The target is a DUF2442 domain-containing protein from Bacteroidota, possibly one domain of a longer chain. Its site spans strands, helices and loops, with an acidic stretch beside a small nonpolar patch.

Target sequence: MSRLTASNVWFSENRIFMELSDGRIIGCPTQWFPRLDKAPIEQKNKWELIAGGTGVHWEDLDEDLSVEGMLTFRK

The starting binder was an antibody Fv, its heavy (HC) and light (LC) chains each numbered sequentially: VH: EVQLQQSGPELVKPGASVKVSCKASGYTSTRGPLYWVKQNHGESLEWIAYILFGNGSTFYNQKFQGKATVTLDKSSSTAFMHLNSLTSEDSAVYYCARFRKSGNFWGQGTLVTVSA VL: QAVVTQESALTTSPGETVTLTCRSSTGAITESNRVNWVQEKPDHLFSGLIGVTNIRVPGVPARFSGSLTGDKAVLTITGAQTEDEAIYFCALRHNGILVFGGGTKLTVL

This is the structural model for those sequences.
């Protein structure tokens, strides 16, 4: 079974969005991720895929998010 | 800072398995990938795999697929590497390491000796 | 796939400036390769020296500096000291994948 991966990441209106390999787009409040929430947009846009696309990495922020985490986060 | 504490040395017979642990502590120690690295007898280094502390997602060097399995216990901030079907070629020092923009940080190493 | 090449050995003297180089078989080393530098002392004691390209790990002496020069990454030790005798590895990191150089054994006489 193929793991679900991200293909794109962007920010809009205090949310982080990920486009997934199955065509879904998911969005979460940026406030759930304080380092991203506090960062200037220029740094937030400098993301890269890791772990075969199951993770997203921000080198300048020392921050990582997982596709699984975005899908399963519970408040 | 980031601190990585590994389990002690292992002396095992061919065909056996070994499990090496790496406990991460310190500020932001549970963010980003944790790498496993093999130091061969000739002092060369090879990455084996990495695991994301956030969710346990893994990525393997193709050379080590089937040989190594990495896992994470999030509650203890401890990563594990399991090496199966050991041969003398697996005798090495194994490290966990963190690589960040600001630096790289290493565990003390775990010597694995495979001997009849 | 990528092969990362370093000098196998270099010899210097206390007070001298020595330059260690790191090259990639796939082309010029750039900022996107995120070159790191690591020091190994006896026995198997690894300590980070330089994060990406030129960022000194906290606590590392100022005599250690990293840079990109031409197609290669360079570690410079300005005013080498006897305790700098060690093996130095460069490591390229791109999209999570690490590739290490073969290491340079530095002797300080």

Residues labeled HC or LC belong to the antibody, and unlabeled contact partners to the target. All structures and binding effects here were computed, so experiments might show something different.

Initially, basic residues from both chains paired with the target's E48, E59, D60 and E63, while CDR-H2 rested against I50, A51 and S66.

## Variant 1: HC G32T, LC R93T

Combining HC G32T in CDR-H1 with LC R93T in CDR-L3 was predicted to diminish binding sharply. The glycine's backbone had hydrogen-bonded to D64, and the arginine had formed a salt bridge with E59. No reliable pose emerged, so either added bulk or lost charge could have been responsible.

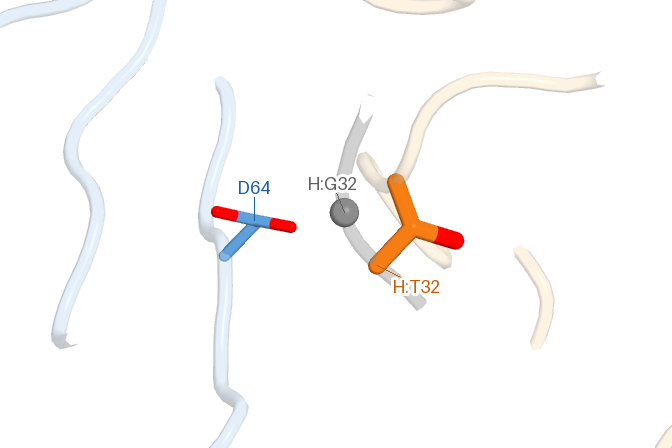
HC G32T near target D64, with the old side chain gray, the new one orange and target residues blue. In every panel, a dashed line is a polar contact in that particular model; the text goes by what most predictions agree on, which may be fewer bonds.

## Variant 2: HC F59Y

HC F59Y in CDR-H2 left predicted affinity essentially unchanged. Tyrosine kept the packing on A51 and also reached G52, but its hydroxyl found no hydrogen-bond partner on the target. The starting design stayed in place.

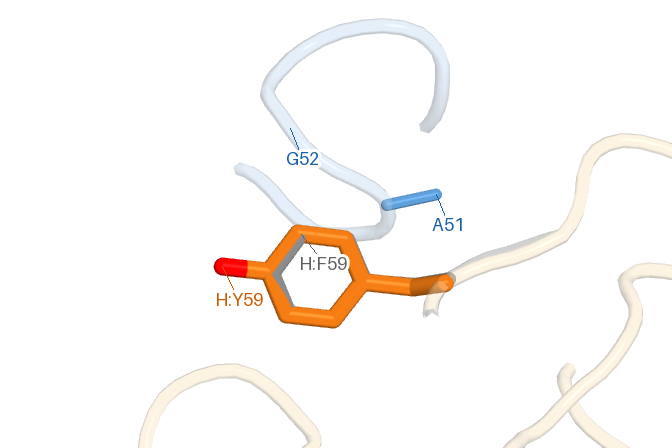
HC F59Y with target A51 and G52.

## Variant 3: HC G54N

HC G54N, also in CDR-H2, was computed to be neutral and was not kept. Glycine had made no steady contact, whereas asparagine hydrogen-bonded to the D64 backbone. Such a bond may gain little, because it replaces bonds to water.

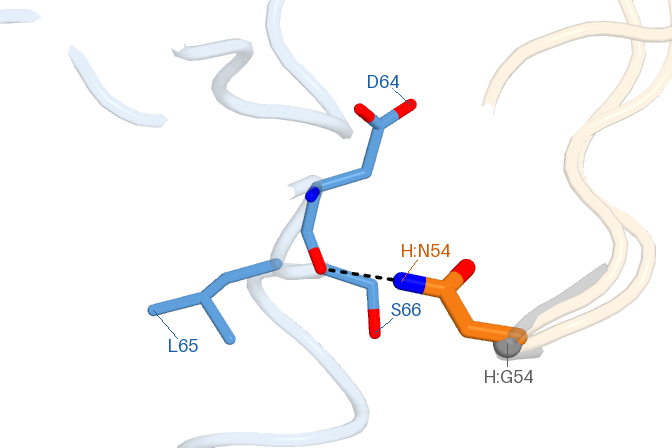
HC G54N with target D64, L65 and S66.

## Variant 4: HC S102T, LC R93L

With HC S102T in CDR-H3 and LC R93L, predicted affinity decreased steeply. The serine had only grazed D62, while leucine could not reproduce the arginine's salt bridge to E59. That loss seemed the likelier cause, though the variant gave no dependable pose.

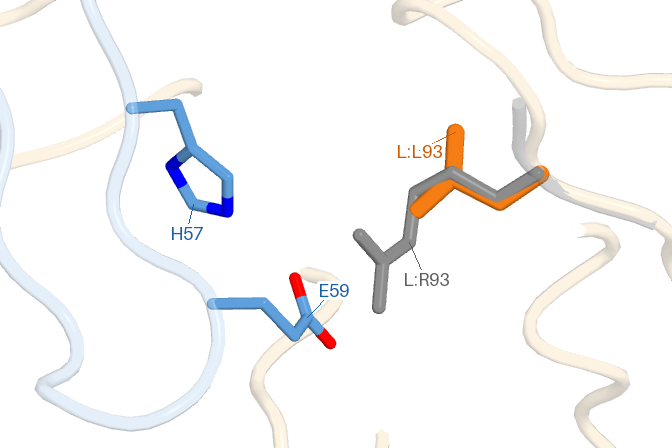
LC R93L near target H57 and E59, overlaid on the earlier design's pose.

## Variant 5: HC L52I

HC L52I in CDR-H2 made little difference to predicted binding and was set aside. The pose shifted, and isoleucine packed on D64 instead of I50 and A51. HC Y50 traded its hydrogen bond to the A51 backbone for one to D64, and HC N55 reached F33, so gains and losses apparently balanced.

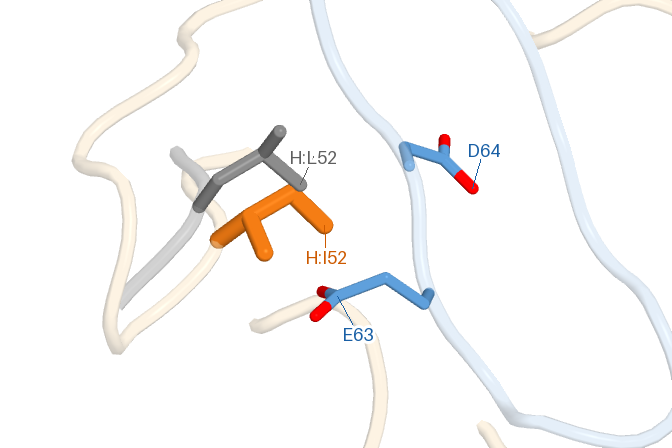
HC L52I with target E63 and D64, the old binder overlaid on the new pose.

## Variant 6: HC R100K, LC R93N

HC R100K in CDR-H3, paired with LC R93N, was computed to be strongly unfavorable. The arginines had packed on D62 and bridged to E59, respectively, and the new complex could not be placed with confidence. Three different LC R93 replacements had now fared badly, suggesting that its charge mattered, although none was tested alone.

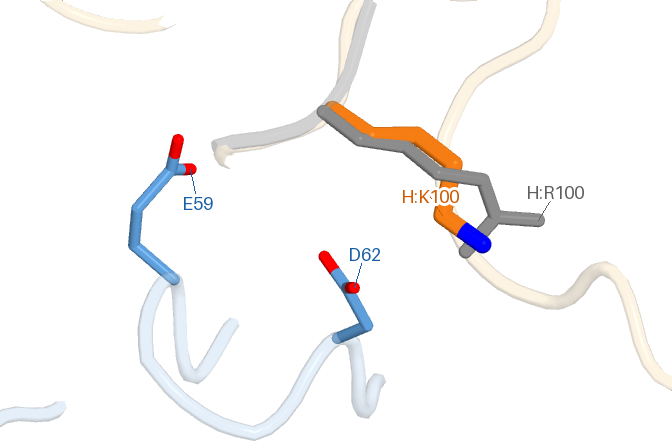
HC R100K near target E59 and D62, overlaid on the earlier design's pose.

## Variant 7: HC L52F, HC F59L

Together, HC L52F and HC F59L were predicted to boost binding. The larger, flat ring of HC F52 kept I50 and A51 and extended to G55, D64 and S66, while HC L59 lost steady contact. In CDR-H1, HC Y27 gained packing on R35, HC P33 met I50, and HC R31 hydrogen-bonded to the D64 backbone. Broader packing plausibly explained the gain, though neither substitution was isolated. This became the best design so far.

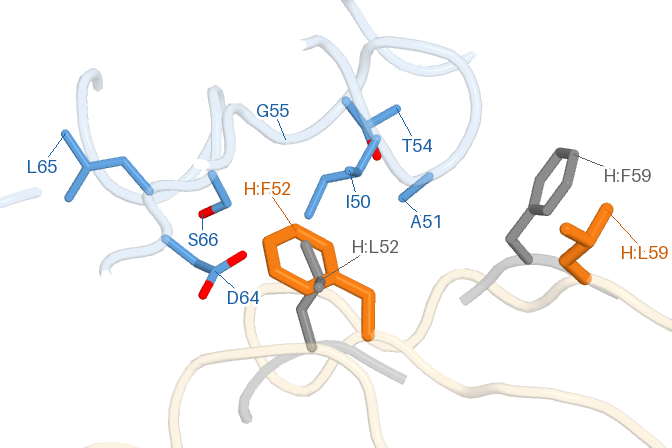
HC L52F and HC F59L with target I50, A51, G55, D64 and S66.

## Variant 8: HC G56R, HC R98K, LC R34K

The combination of HC G56R, HC R98K and LC R34K was predicted to diminish binding greatly. Neither new HC side chain engaged the target steadily. In CDR-L1, arginine had bridged both E48 and E59, but lysine, with its smaller charged group, bridged only E48. The three recent CDR-H1 contacts also disappeared, and HC R31 came near the like-charged R35.

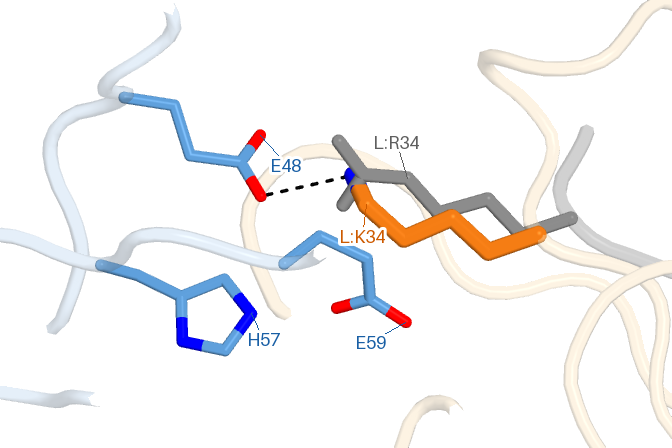
LC R34K with target E48, H57 and E59.

## Variant 9: HC N55F, LC S32D, LC R34K

Predicted affinity decreased with HC N55F, LC S32D and LC R34K. In a shifted pose, the CDR-H2 phenylalanine packed on L65 and S66, replacing the asparagine's hydrogen bonds to R3 and T54. LC position 32 stayed off the target. Lysine again lacked the E59 salt bridge and the same CDR-H1 contacts were lost, so the phenylalanine's own effect remained unclear.

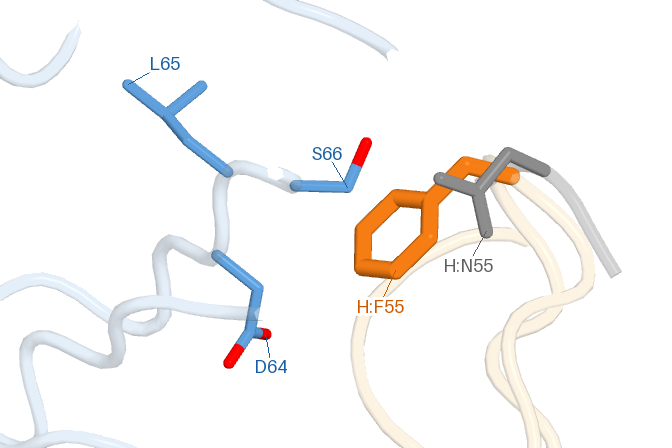
HC N55F with target D64, L65 and S66, the old binder overlaid on the new pose.

## Variant 10: HC F52Y, HC G54S, LC R34Y

HC F52Y, HC G54S and LC R34Y were jointly computed to be highly unfavorable, and yielded no trustworthy pose. The glycine had merely brushed S66. The other substitutions added a hydroxyl to a well-packed ring and removed the charge serving E48 and E59, and either might have been costly.

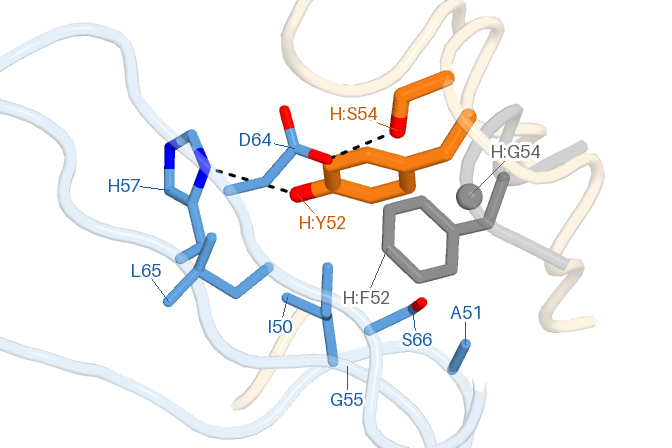
HC F52Y and HC G54S with target I50, A51, D64 and S66.

## Variant 11: HC G32A, HC Y50R, HC F52M

Introducing HC G32A, HC Y50R and HC F52M brought a large decrease in predicted affinity. They added a methyl group near D64, removed the tyrosine that hydrogen-bonded to the A51 backbone, and swapped the broadly packed ring for a flexible chain. With the pose unresolved, their effects could not be separated.

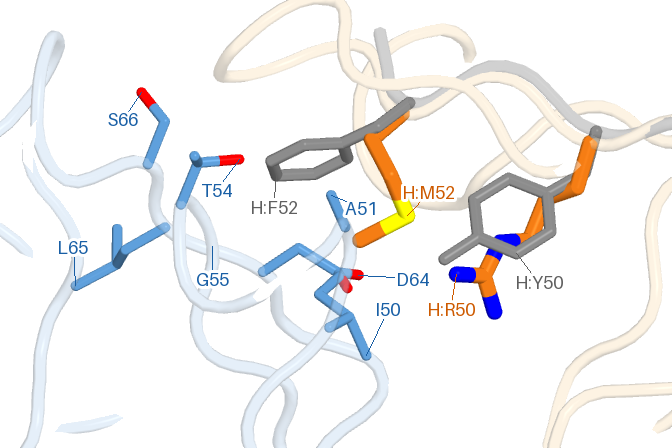
HC F52M and HC Y50R near target I50, A51 and D64, overlaid on the earlier design's pose.

## Variant 12: HC P33L

HC P33L in CDR-H1 was computed to be favorable and joined the best design so far. Proline had packed on I50, yet leucine made no steady target contact, so the contacts did not explain the gain. Releasing proline's backbone constraint may have helped the loop settle.

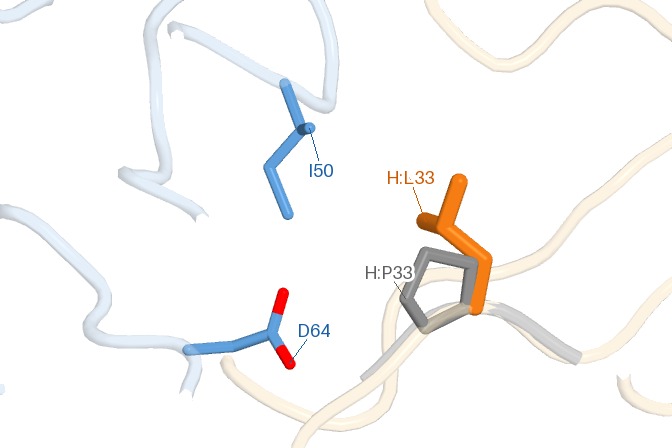
HC P33L with target I50 and D64.

## Variant 13: HC G32D, HC K101R

HC G32D with HC K101R was predicted to diminish binding substantially. In CDR-H3, arginine preserved the lysine's D60 salt bridge, while the backbone hydrogen bond moved from E59 to D62. The aspartate, however, placed a negative charge beside D64, where glycine had hardly made contact. Repulsion may have outweighed new hydrogen bonds from HC S57 to R3 and T54.

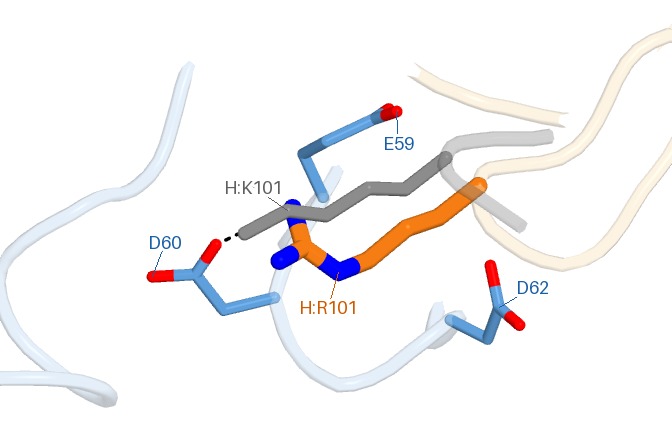
HC K101R with target E59, D60 and D62.

## Variant 14: HC G54N, HC N55F, HC L59F

With HC G54N, HC N55F and HC L59F, predicted affinity increased, and all three were carried forward. The pose shifted, and HC F55 exchanged the asparagine's hydrogen bonds to R3 and T54 for packing on F33, L65, S66, G69 and F73, a largely nonpolar surface suited to an aromatic ring. HC F59 packed on A51 and G52, while HC N54 only skimmed F73. HC R31 gave up its E63 salt bridge, hydrogen-bonded to the D62 backbone and lay against the like-charged R35.

Unlike variant 9, this design retained LC R34. Its companion substitutions and background also differed, so HC N55F could not take sole credit.

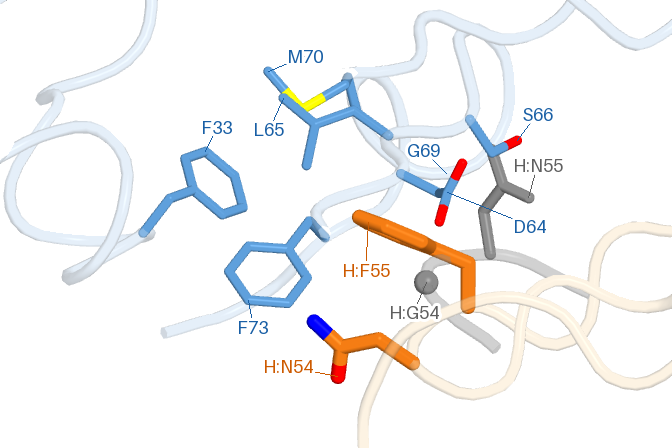
HC N55F and HC G54N with target F33, L65, S66, G69 and F73, the old binder overlaid on the new pose.

## Variant 15: HC R31I, HC F59L

HC R31I plus HC F59L was computed to be very unfavorable. Isoleucine lost the arginine's salt bridge and hydrogen bond to D62, and relief from the nearby R35 charge evidently did not compensate, nor did a new bond from the HC S29 backbone to R35. Leucine kept A51 but lost G52. Since HC L59 had been tolerated earlier, losing the arginine was the more probable cause.

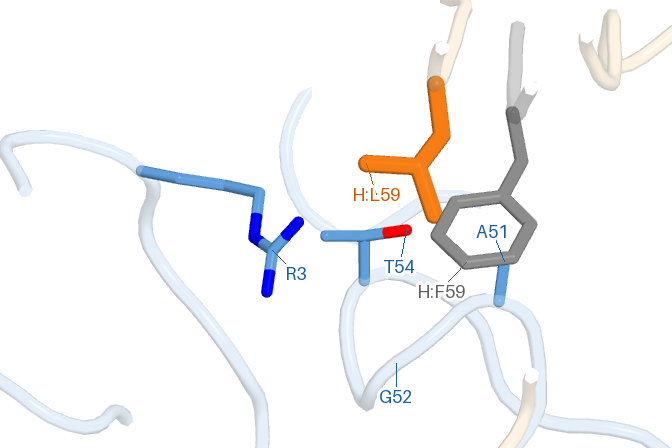
HC F59L with target R3, A51, G52 and T54.

## What the predictions favor

Variant 14 was the best overall, with a confidently modeled interface and much higher predicted affinity than the start. It carried HC P33L, L52F, G54N and N55F, with HC F59 restored.

Final sequence: VH: EVQLQQSGPELVKPGASVKVSCKASGYTSTRGLLYWVKQNHGESLEWIAYIFFNFGSTFYNQKFQGKATVTLDKSSSTAFMHLNSLTSEDSAVYYCARFRKSGNFWGQGTLVTVSA VL: QAVVTQESALTTSPGETVTLTCRSSTGAITESNRVNWVQEKPDHLFSGLIGVTNIRVPGVPARFSGSLTGDKAVLTITGAQTEDEAIYFCALRHNGILVFGGGTKLTVL

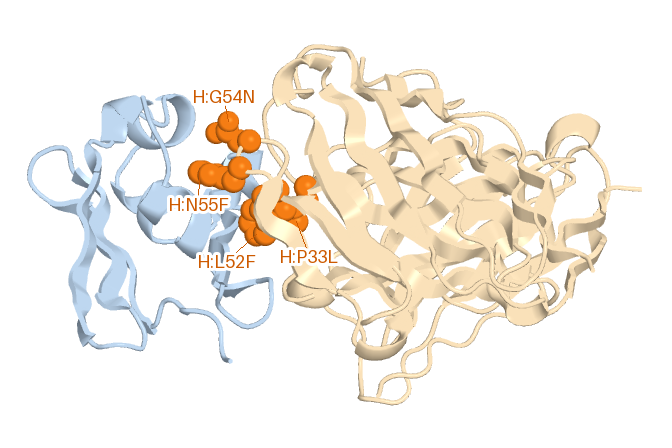
The final complex, with the target pale blue, the binder pale orange and side chains that differ from the start as orange spheres.

The predictions favored positive charges along the acidic stretch: LC R34 at E48 and E59, LC R93 at E59, HC K101 at D60, and HC R31 and HC R100 at D62. They also favored aromatic packing from CDR-H2, with HC Y50 and HC F59 at A51, HC F52 across I50, A51 and D64 to S66, and HC F55 against F33, L65 and F73. Leucine was preferred to proline at HC 33, and in the final complex it packed on I50 and D64.

The changes to avoid were neutralizing HC R31, LC R34 or LC R93, swapping LC R34 for lysine, and replacing HC G32, particularly with an acid beside D64. These cautions remain inferences, because each such substitution came with others.